Target, the substrate-binding domain-containing protein of tRNA(Ile)-lysidine synthase from Cellulomonadaceae (possibly a single domain of it): MVVDVRVLAGALDAVRRRALRLAAVQAGCPAGSLHRVHVLALDALVVDWHGQGPVDLPGGVAARRACGRLFLGPAGPEHDGRQER

Starting nanobody (VHH), numbered sequentially rather than by an antibody scheme: EVQLVESGGGLVQTGGSLRLSCTASGSNFNFKAMGWYRQVPGTQYELVAGITIGGITSYEDSVKGRFTISRDNAKNTLYLQMNSLKPEDTGMYYCAGISSSAKSWSWGQGTQVTVSS

Predicted complex (target, then binder):
């Protein structure tokens, strides 16, 4: 999922955080595993940006900021060990 | 069920160009998000570029200005135009997408890109 930081940064905190939670779920995060700590870490990419690296989310999802946009998606292909272990 | 198949990889010299294609098979090209990832053996996967169904794009900083992601919904195809290629762009390139009806990402099998000096 791709999210425009300028649009989110202009929203009230509650609206912004709800939108970020929804984007994470739409990117494949299990909703039951997505807690406040994850949402706040994700929110920091919007409102407290200082060039930090990707945020790890439940379900093998990662979020990163580049060029005024967030991308939420998998860190890579995941197989349950059939390939190597 | 949707299958993704990449094509367009190959060997190219530094400064050259390649265009990767990813064609989806199945009933609908209804991905709410898609992306290109790459892996150099012995390293982790790197998101190269992403695109939403609405056409909003995201690029890794190292490829911004050289690579262009696009999608053609009528042809069920995702593209990556790669210009000004460098040896560090060498790797296996994967197409990935999540449809509006899916809870997990679909992946292609990958296409090799090799950039020589």
């Amino acid at each position: 999922m791709v999210v425009d930081v300028r649009v989110l940064a202009g929203a009230l905190d509650a609206v912004r955080r709800r939108a970020l939670r929804l984007a994470a779920v739409q990117a494949g995060c299990p909703a039951g595993s997505l807690h406040r700590v994850h949402v706040l870490a994700l929110d920091a990419l919007v409102v407290d940006w200082h060039g930090q690296g990707p945020v790890d989310l439940p379900g093998g999802v990662a979020a990163r900021r580049a060029c005024g946009r967030l991308f939420l998606g998998p860190a890579g292909p995941e197989h349950d060990g059939r390939q190597e272990r | 069920e949707v299958q993704l198949v990449e094509s367009g990889g190959g060997l190219v010299q530094t400064g050259g160009s390649l265009r990767l294609s990813c064609t989806a098979s199945g009933s609908n090209f209804n991905f709410k998000a898609m992306g290109w990832y790459r892996q150099v053996p012995g390293t982790q996967y790197e998101l190269v570029a992403g695109i939403t169904i609405g056409g909003i794009t995201s690029y890794e900083d190292s490829v911004k200005g050289r690579f262009t992601i696009s999608r053609d919904n009528a042809k069920n195809t995702l593209y990556l135009q790669m210009n000004s290629l460098k040896p560090e762009d060498t790797g296996m390139y994967y197409c990935a997408g999540i449809s509006s009806s899916a809870k997990s990402w679909s992946w292609g099998q990958g296409t090799q890109v090799t950039v020589s000096s």

The site on the target combines the N-terminal strand (Met1, Val2), the end of a helix (Gln26, Ala27), the strands from Arg64 to Pro74, and the loop that follows them. The nanobody's CDR1 lies against target Met1 and Gln26, its CDR2 against Val2 and Arg69, and its CDR3 against Ala27, Gly73 and Pro74. Framework residues cover target Arg64, Cys67, Phe71 and the stretch around Pro74 and Pro77.

All structures and binding effects here are inferred by computation, and none has been measured. Mutations are always in the nanobody. Each mutant is compared with the parent, the best design up to that point.

## I56W

The I56W mutant ranks worse than the parent, and the mutation is dropped. Ile56, in CDR2, rests against target Val2 and Arg69. With tryptophan there, the complex cannot be modelled reliably. The indole may be too large for the spot, although there are no dependable contacts to confirm this.

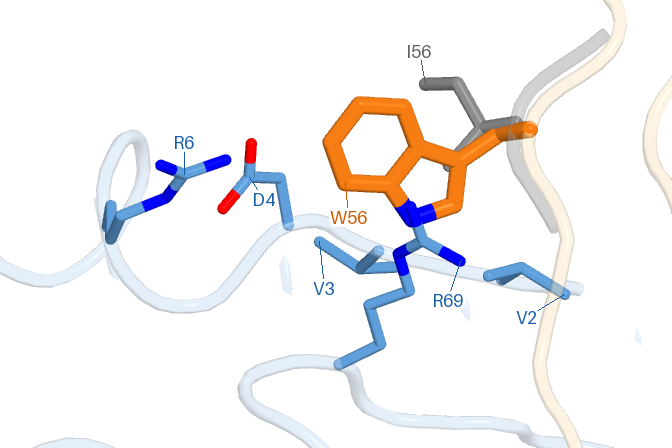
I56W near target Val2, Asp4, Arg6 and Arg69, with the old side chain in gray, the new one in orange and target residues in blue. Each close-up shows one of several predicted models, with close polar atoms joined by dashes; the text follows the consensus of the predictions, so the two can differ.

## I56V

I56V is predicted to be neutral, so the parent keeps its isoleucine. Valine is one methylene smaller and has the same β-branched shape, and it still touches target Val2 and Arg69. The extra carbon of isoleucine seems to contribute little.

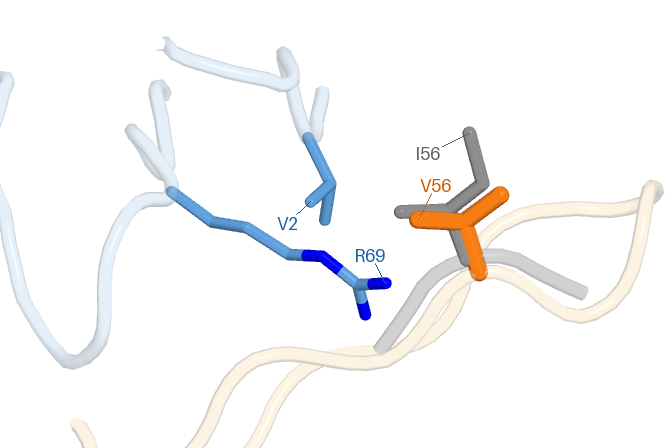
I56V beside target Val2 and Arg69.

## W105M

Computed binding goes down with W105M, which is not kept. Trp105, in CDR3, hydrogen-bonds to the backbone of target Ala27 and lies against Gly73 and Pro74. The mutant has no trustworthy docked structure. Methionine is hydrophobic, but it offers neither a side-chain hydrogen-bond donor nor a broad, flat ring, and either loss could matter.

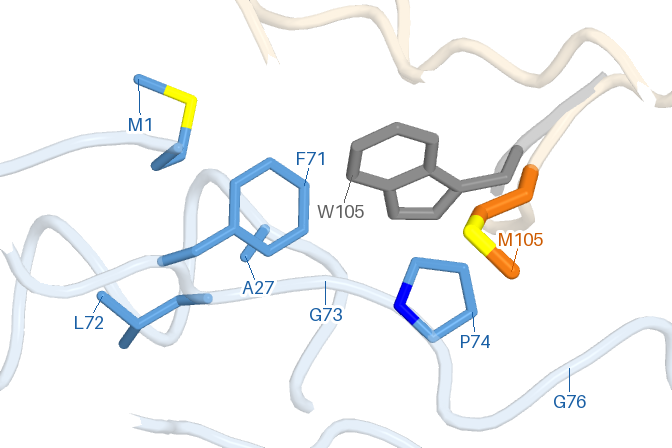
W105M laid onto the parent's pose, near target Ala27, Phe71, Gly73 and Pro74.

## I51Y and S58K

Together, the CDR2 mutations I51Y and S58K rank about level with the parent, and neither is retained. Ile51 only grazes target Val2, and Tyr51 makes no consistent contact with the target. Ser58 sits against Val2, whereas Lys58 just brushes it. The nanobody also docks differently, so the similar rank says little about how either residue would fit the original arrangement.

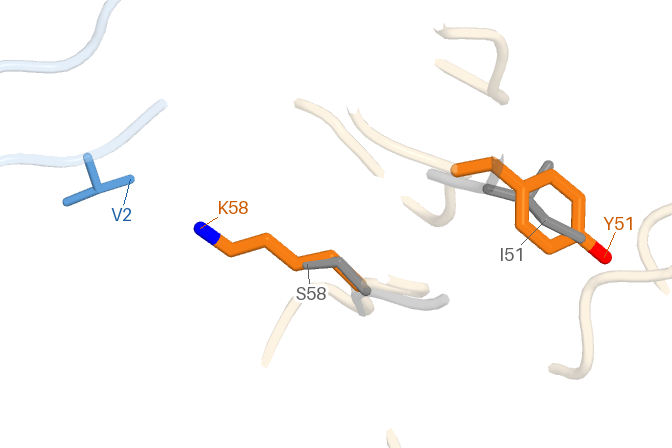
I51Y and S58K near target Val2, with the parent laid onto the mutant's pose.

## S58R

S58R underperforms in silico and is set aside. The parent's Ser58 contacts target Val2, but the arginine mutant settles into no clear binding mode. Target Arg64 and Arg69 are nearby, so repulsion between positive charges is a plausible cause. The lysine mutant is no clean test of this idea, since it carries a second mutation and adopts another pose.

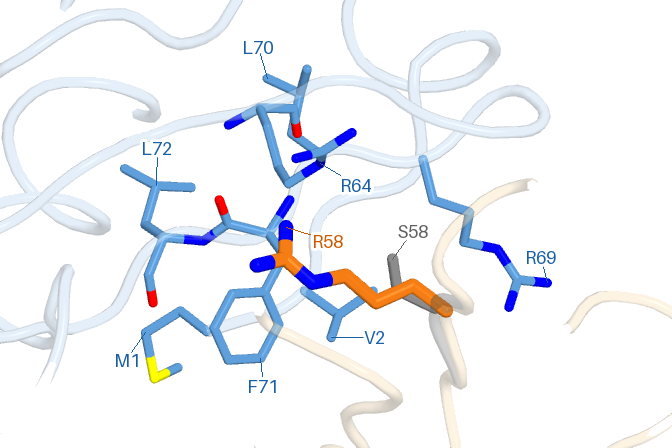
S58R laid onto the parent's pose, among target Val2, Arg64, Arg69 and Phe71.

## G50S

G50S is expected to hurt binding, and Gly50 stays. This CDR2 glycine makes only light contact with target Val2 and Phe71, and with serine the placement of the nanobody becomes uncertain. Even a small polar side chain may crowd these two hydrophobic residues or bury a hydroxyl without a partner.

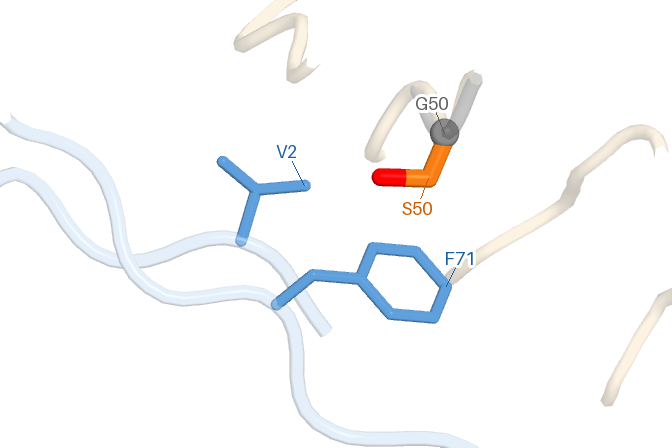
G50S laid onto the parent's pose, next to target Val2 and Phe71.

## A33L

A33L is predicted to be deleterious and is not carried forward. The methyl group of Ala33, in CDR1, fits against target Met1. Leucine keeps the hydrophobic character but adds three carbons, and it gives no reliable model of the complex. A shortage of room is the simplest reading.

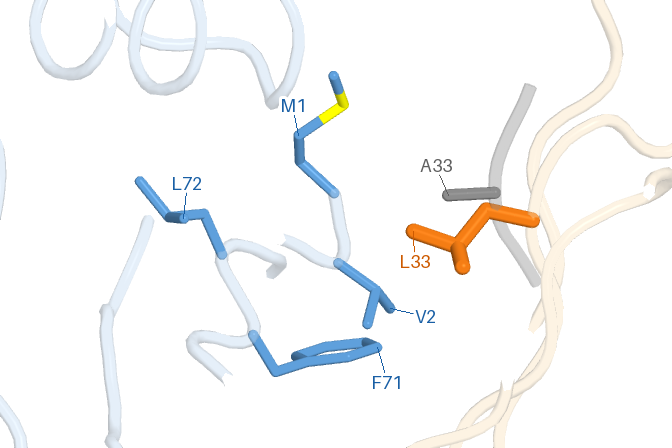
A33L near target Met1, Val2, Phe71 and Leu72.

## T52N

T52N outperforms the parent in silico, and this mutant becomes the new parent. Thr52, in CDR2, contacts target Val2 without a hydrogen bond. Asn52 keeps the contact and adds a hydrogen bond to the Val2 backbone. Its amide reaches farther than the threonine hydroxyl and is well suited to pairing with an exposed strand backbone, which probably accounts for the gain.

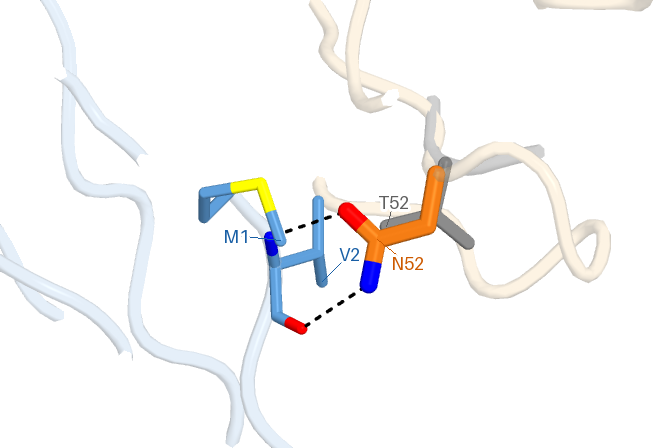
T52N beside target Met1 and Val2.

## A33V

With A33V, the design ranks worse, so Ala33 remains. Val33 still touches target Met1 and also reaches Phe71, but the neighbouring nanobody residue Lys32 loses its hydrogen bond to target Gln26. The branched side chain may nudge CDR1 out of place. Together with A33L, this suggests that extra bulk here costs more than it brings.

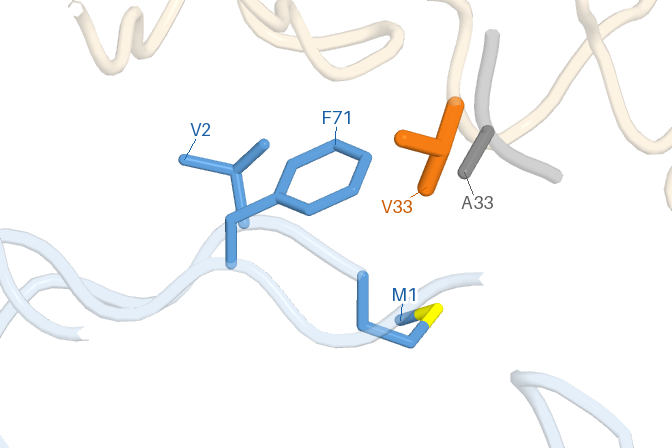
A33V near target Met1, Val2 and Phe71.

## T57E and I98S

Computed binding drops sharply when T57E in CDR2 is paired with I98S in CDR3, and both are discarded. In the parent, the backbone of Thr57 hydrogen-bonds to target Arg69, while Ile98 lightly touches target Gln26, Ala27 and Gly28. The mutant cannot be placed on the target with any certainty. One mutation adds a charge and the other removes a hydrophobic side chain, but their effects cannot be separated.

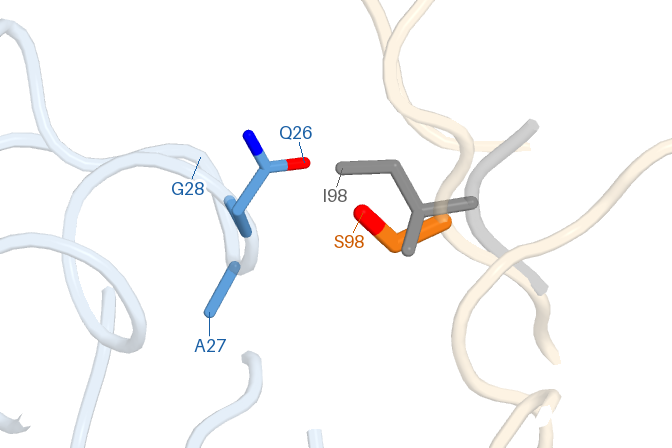
I98S laid onto the parent's pose, near target Gln26, Ala27 and Gly28.

## I51V and W105S

The combination of I51V and W105S ranks far worse, and the parent is unchanged. Ile51 is only marginally in contact with target Val2 and Phe71. Trp105 bonds to the target's Ala27 backbone and, in this parent, covers Phe71 as well as Gly73 and Pro74. No dependable complex emerges for the mutant. Given the W105M result, losing the indole is the likelier cause, though I51V may contribute.

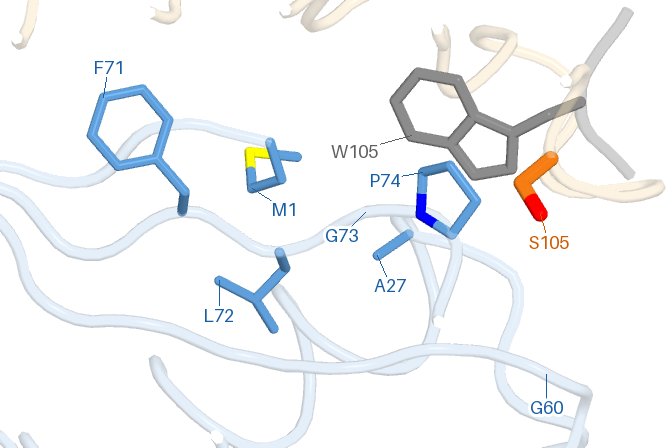
W105S near target Ala27, Phe71, Gly73 and Pro74.

## N52I

N52I is predicted to be strongly deleterious, and Asn52 stays. The asparagine both touches target Val2 and bonds to its backbone, whereas isoleucine leaves the docking unresolved. Its side chain cannot form that hydrogen bond and is bulkier near the main chain. Across threonine, asparagine and isoleucine, the position appears to prefer a compact polar group able to reach the target backbone.

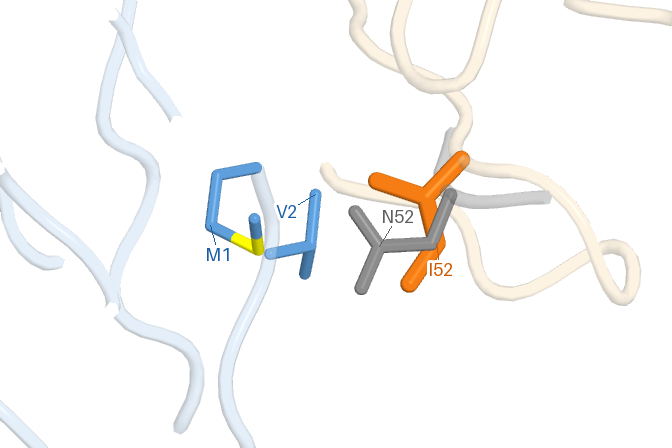
N52I beside target Met1 and Val2.

## W105Y

W105Y underperforms in silico by a wide margin and is rejected. The tryptophan's bond to target Ala27 and its contacts with Phe71, Gly73 and Pro74 give way to a complex too uncertain to interpret. Tyrosine is aromatic and can donate a hydrogen bond, but its ring is smaller and its donor sits elsewhere. The specific geometry of the indole therefore seems to matter.

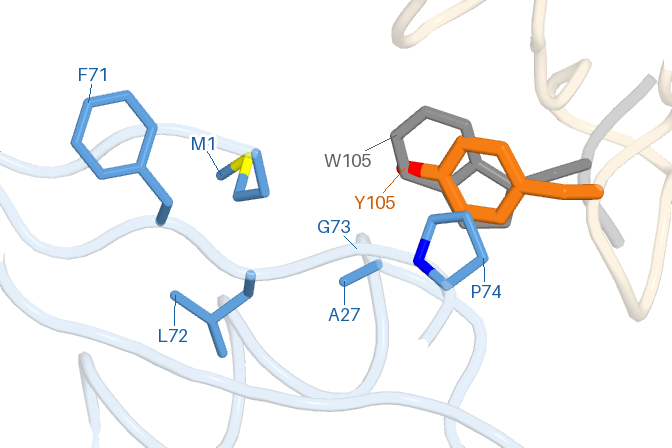
W105Y near target Ala27, Phe71, Gly73 and Pro74.

## S58M

Computed binding goes up with S58M, which joins T52N in the parent. Ser58 reaches only target Val2, while Met58 also contacts Arg64, Ala66, Arg69 and Phe71. A long, uncharged side chain can lie across these hydrophobic residues and the aliphatic parts of the arginines. The contrast with S58R suggests that length is useful here when it comes without positive charge.

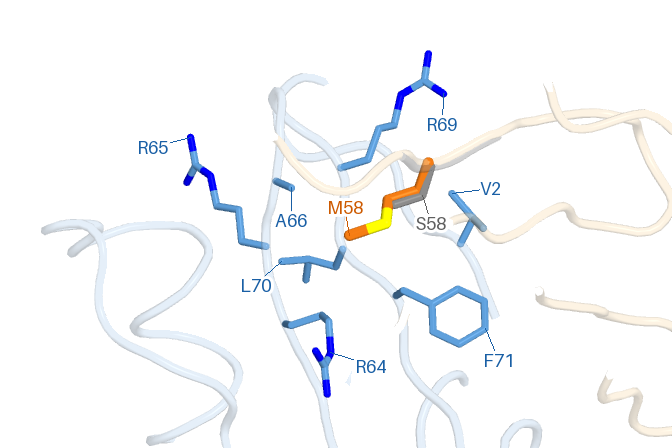
S58M among target Val2, Arg64, Ala66, Arg69 and Phe71.

## Y59V and W105F

Y59V in CDR2 with W105F in CDR3 is expected to hurt binding substantially, and neither is kept. Val59 skims target Ala66 and Cys67 much as Tyr59 does. Phe105 touches target Val61 and Pro74, but it lacks the tryptophan's hydrogen bond to Ala27 and its contacts with Phe71 and Gly73.

Elsewhere, nanobody Asn52 gains a contact with target Met1, nanobody Asp61 bonds to the backbone of target Cys67, and nanobody Ile56 loses touch with target Arg69. The gains evidently do not compensate. W105F is the main suspect, in line with the other mutations at this position, but it is not tested alone.

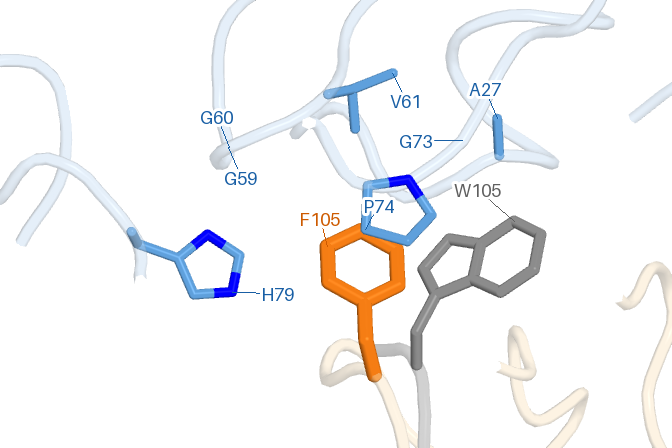
W105F near target Ala27, Val61, Gly73 and Pro74.

## I56T and T57N

The double mutant I56T and T57N ranks better and takes over as the parent. Thr56 keeps the isoleucine's contact with target Val2 but not the one with Arg69. Asn57 preserves the hydrogen bond to target Arg69, which is made through the nanobody backbone and so needs no particular side chain.

Nanobody Lys32 loses contact with target Met1, and target Arg64 loses both its contact with nanobody Met58 and its salt bridge with nanobody Glu60. The contacts do not explain the improvement, and neither mutation can be credited alone.

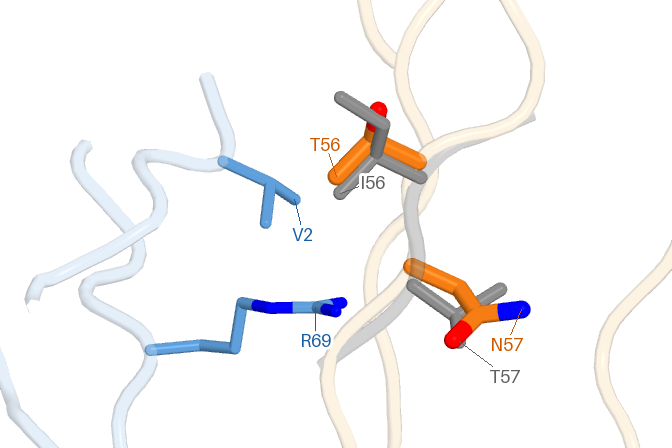
I56T and T57N beside target Val2 and Arg69.

## M58Y

M58Y is predicted to be beneficial and is carried forward. In the parent, Met58 touches target Val2, Ala66, Arg69 and Phe71. Tyr58 keeps all of these and extends to Arg64, Arg65 and Leu70, although nanobody Trp105 no longer contacts target Phe71. A flat aromatic ring can cover a strand surface broadly and is a good partner for arginine side chains, which may explain its advantage over methionine.

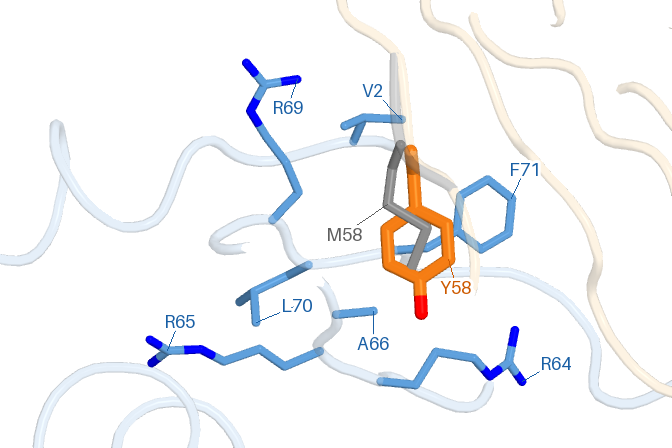
M58Y among target Val2, Arg64, Arg65, Ala66, Arg69, Leu70 and Phe71.

## The resulting design

The best design overall: EVQLVESGGGLVQTGGSLRLSCTASGSNFNFKAMGWYRQVPGTQYELVAGINIGGTNYYEDSVKGRFTISRDNAKNTLYLQMNSLKPEDTGMYYCAGISSSAKSWSWGQGTQVTVSS

It differs from the start by T52N, I56T, T57N and S58Y, all in CDR2. It ranks far better than the starting nanobody, and its interface is predicted with confidence. In this model, nanobody Thr56 again touches target Arg69 and nanobody Lys32 again touches target Met1, so those earlier losses are not fixed features. The salt bridge from nanobody Glu60 remains absent.

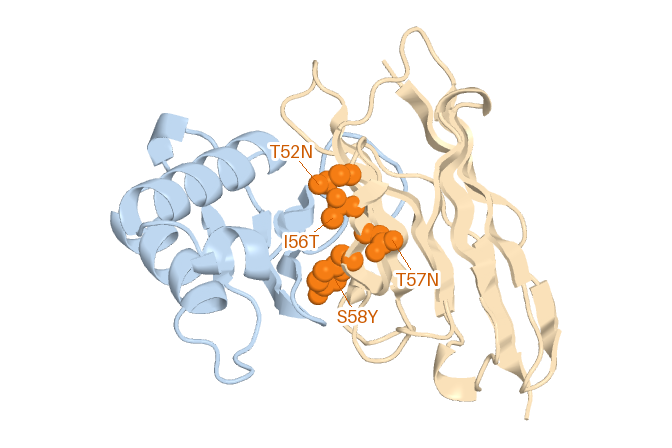
The whole final complex, with the target in pale blue, the nanobody in pale orange and the side chains that differ from the start as orange spheres.

## What the target wants

The predictions favor a large, uncharged side chain at nanobody position 58, with tyrosine the best of those tried, spread over target Val2 and the stretch from Arg64 to Phe71. They favor asparagine at position 52, bonded to the Val2 backbone, and tryptophan at position 105, bonded to the Ala27 backbone and lying on Gly73 and Pro74. Position 56 accepts a modest β-branched residue, and the backbone of position 57 holds target Arg69. Threonine and asparagine at these two positions are supported only as a pair.

Nanobody Lys32 bonds to the backbone of target Gln26. In the framework, Tyr37, Tyr45 and Trp107 cover the region of target Pro74 to Pro77, Leu47 meets Arg64 and Phe71, and Lys64 meets Cys67. These contacts are present in both the starting and final models, but none is tested by mutation.

The predictions argue against enlarging nanobody Ala33 or Gly50, and against isoleucine at 52, tryptophan at 56 or arginine at 58. Every mutant that replaces Trp105 ranks worse, even when the substitute is aromatic.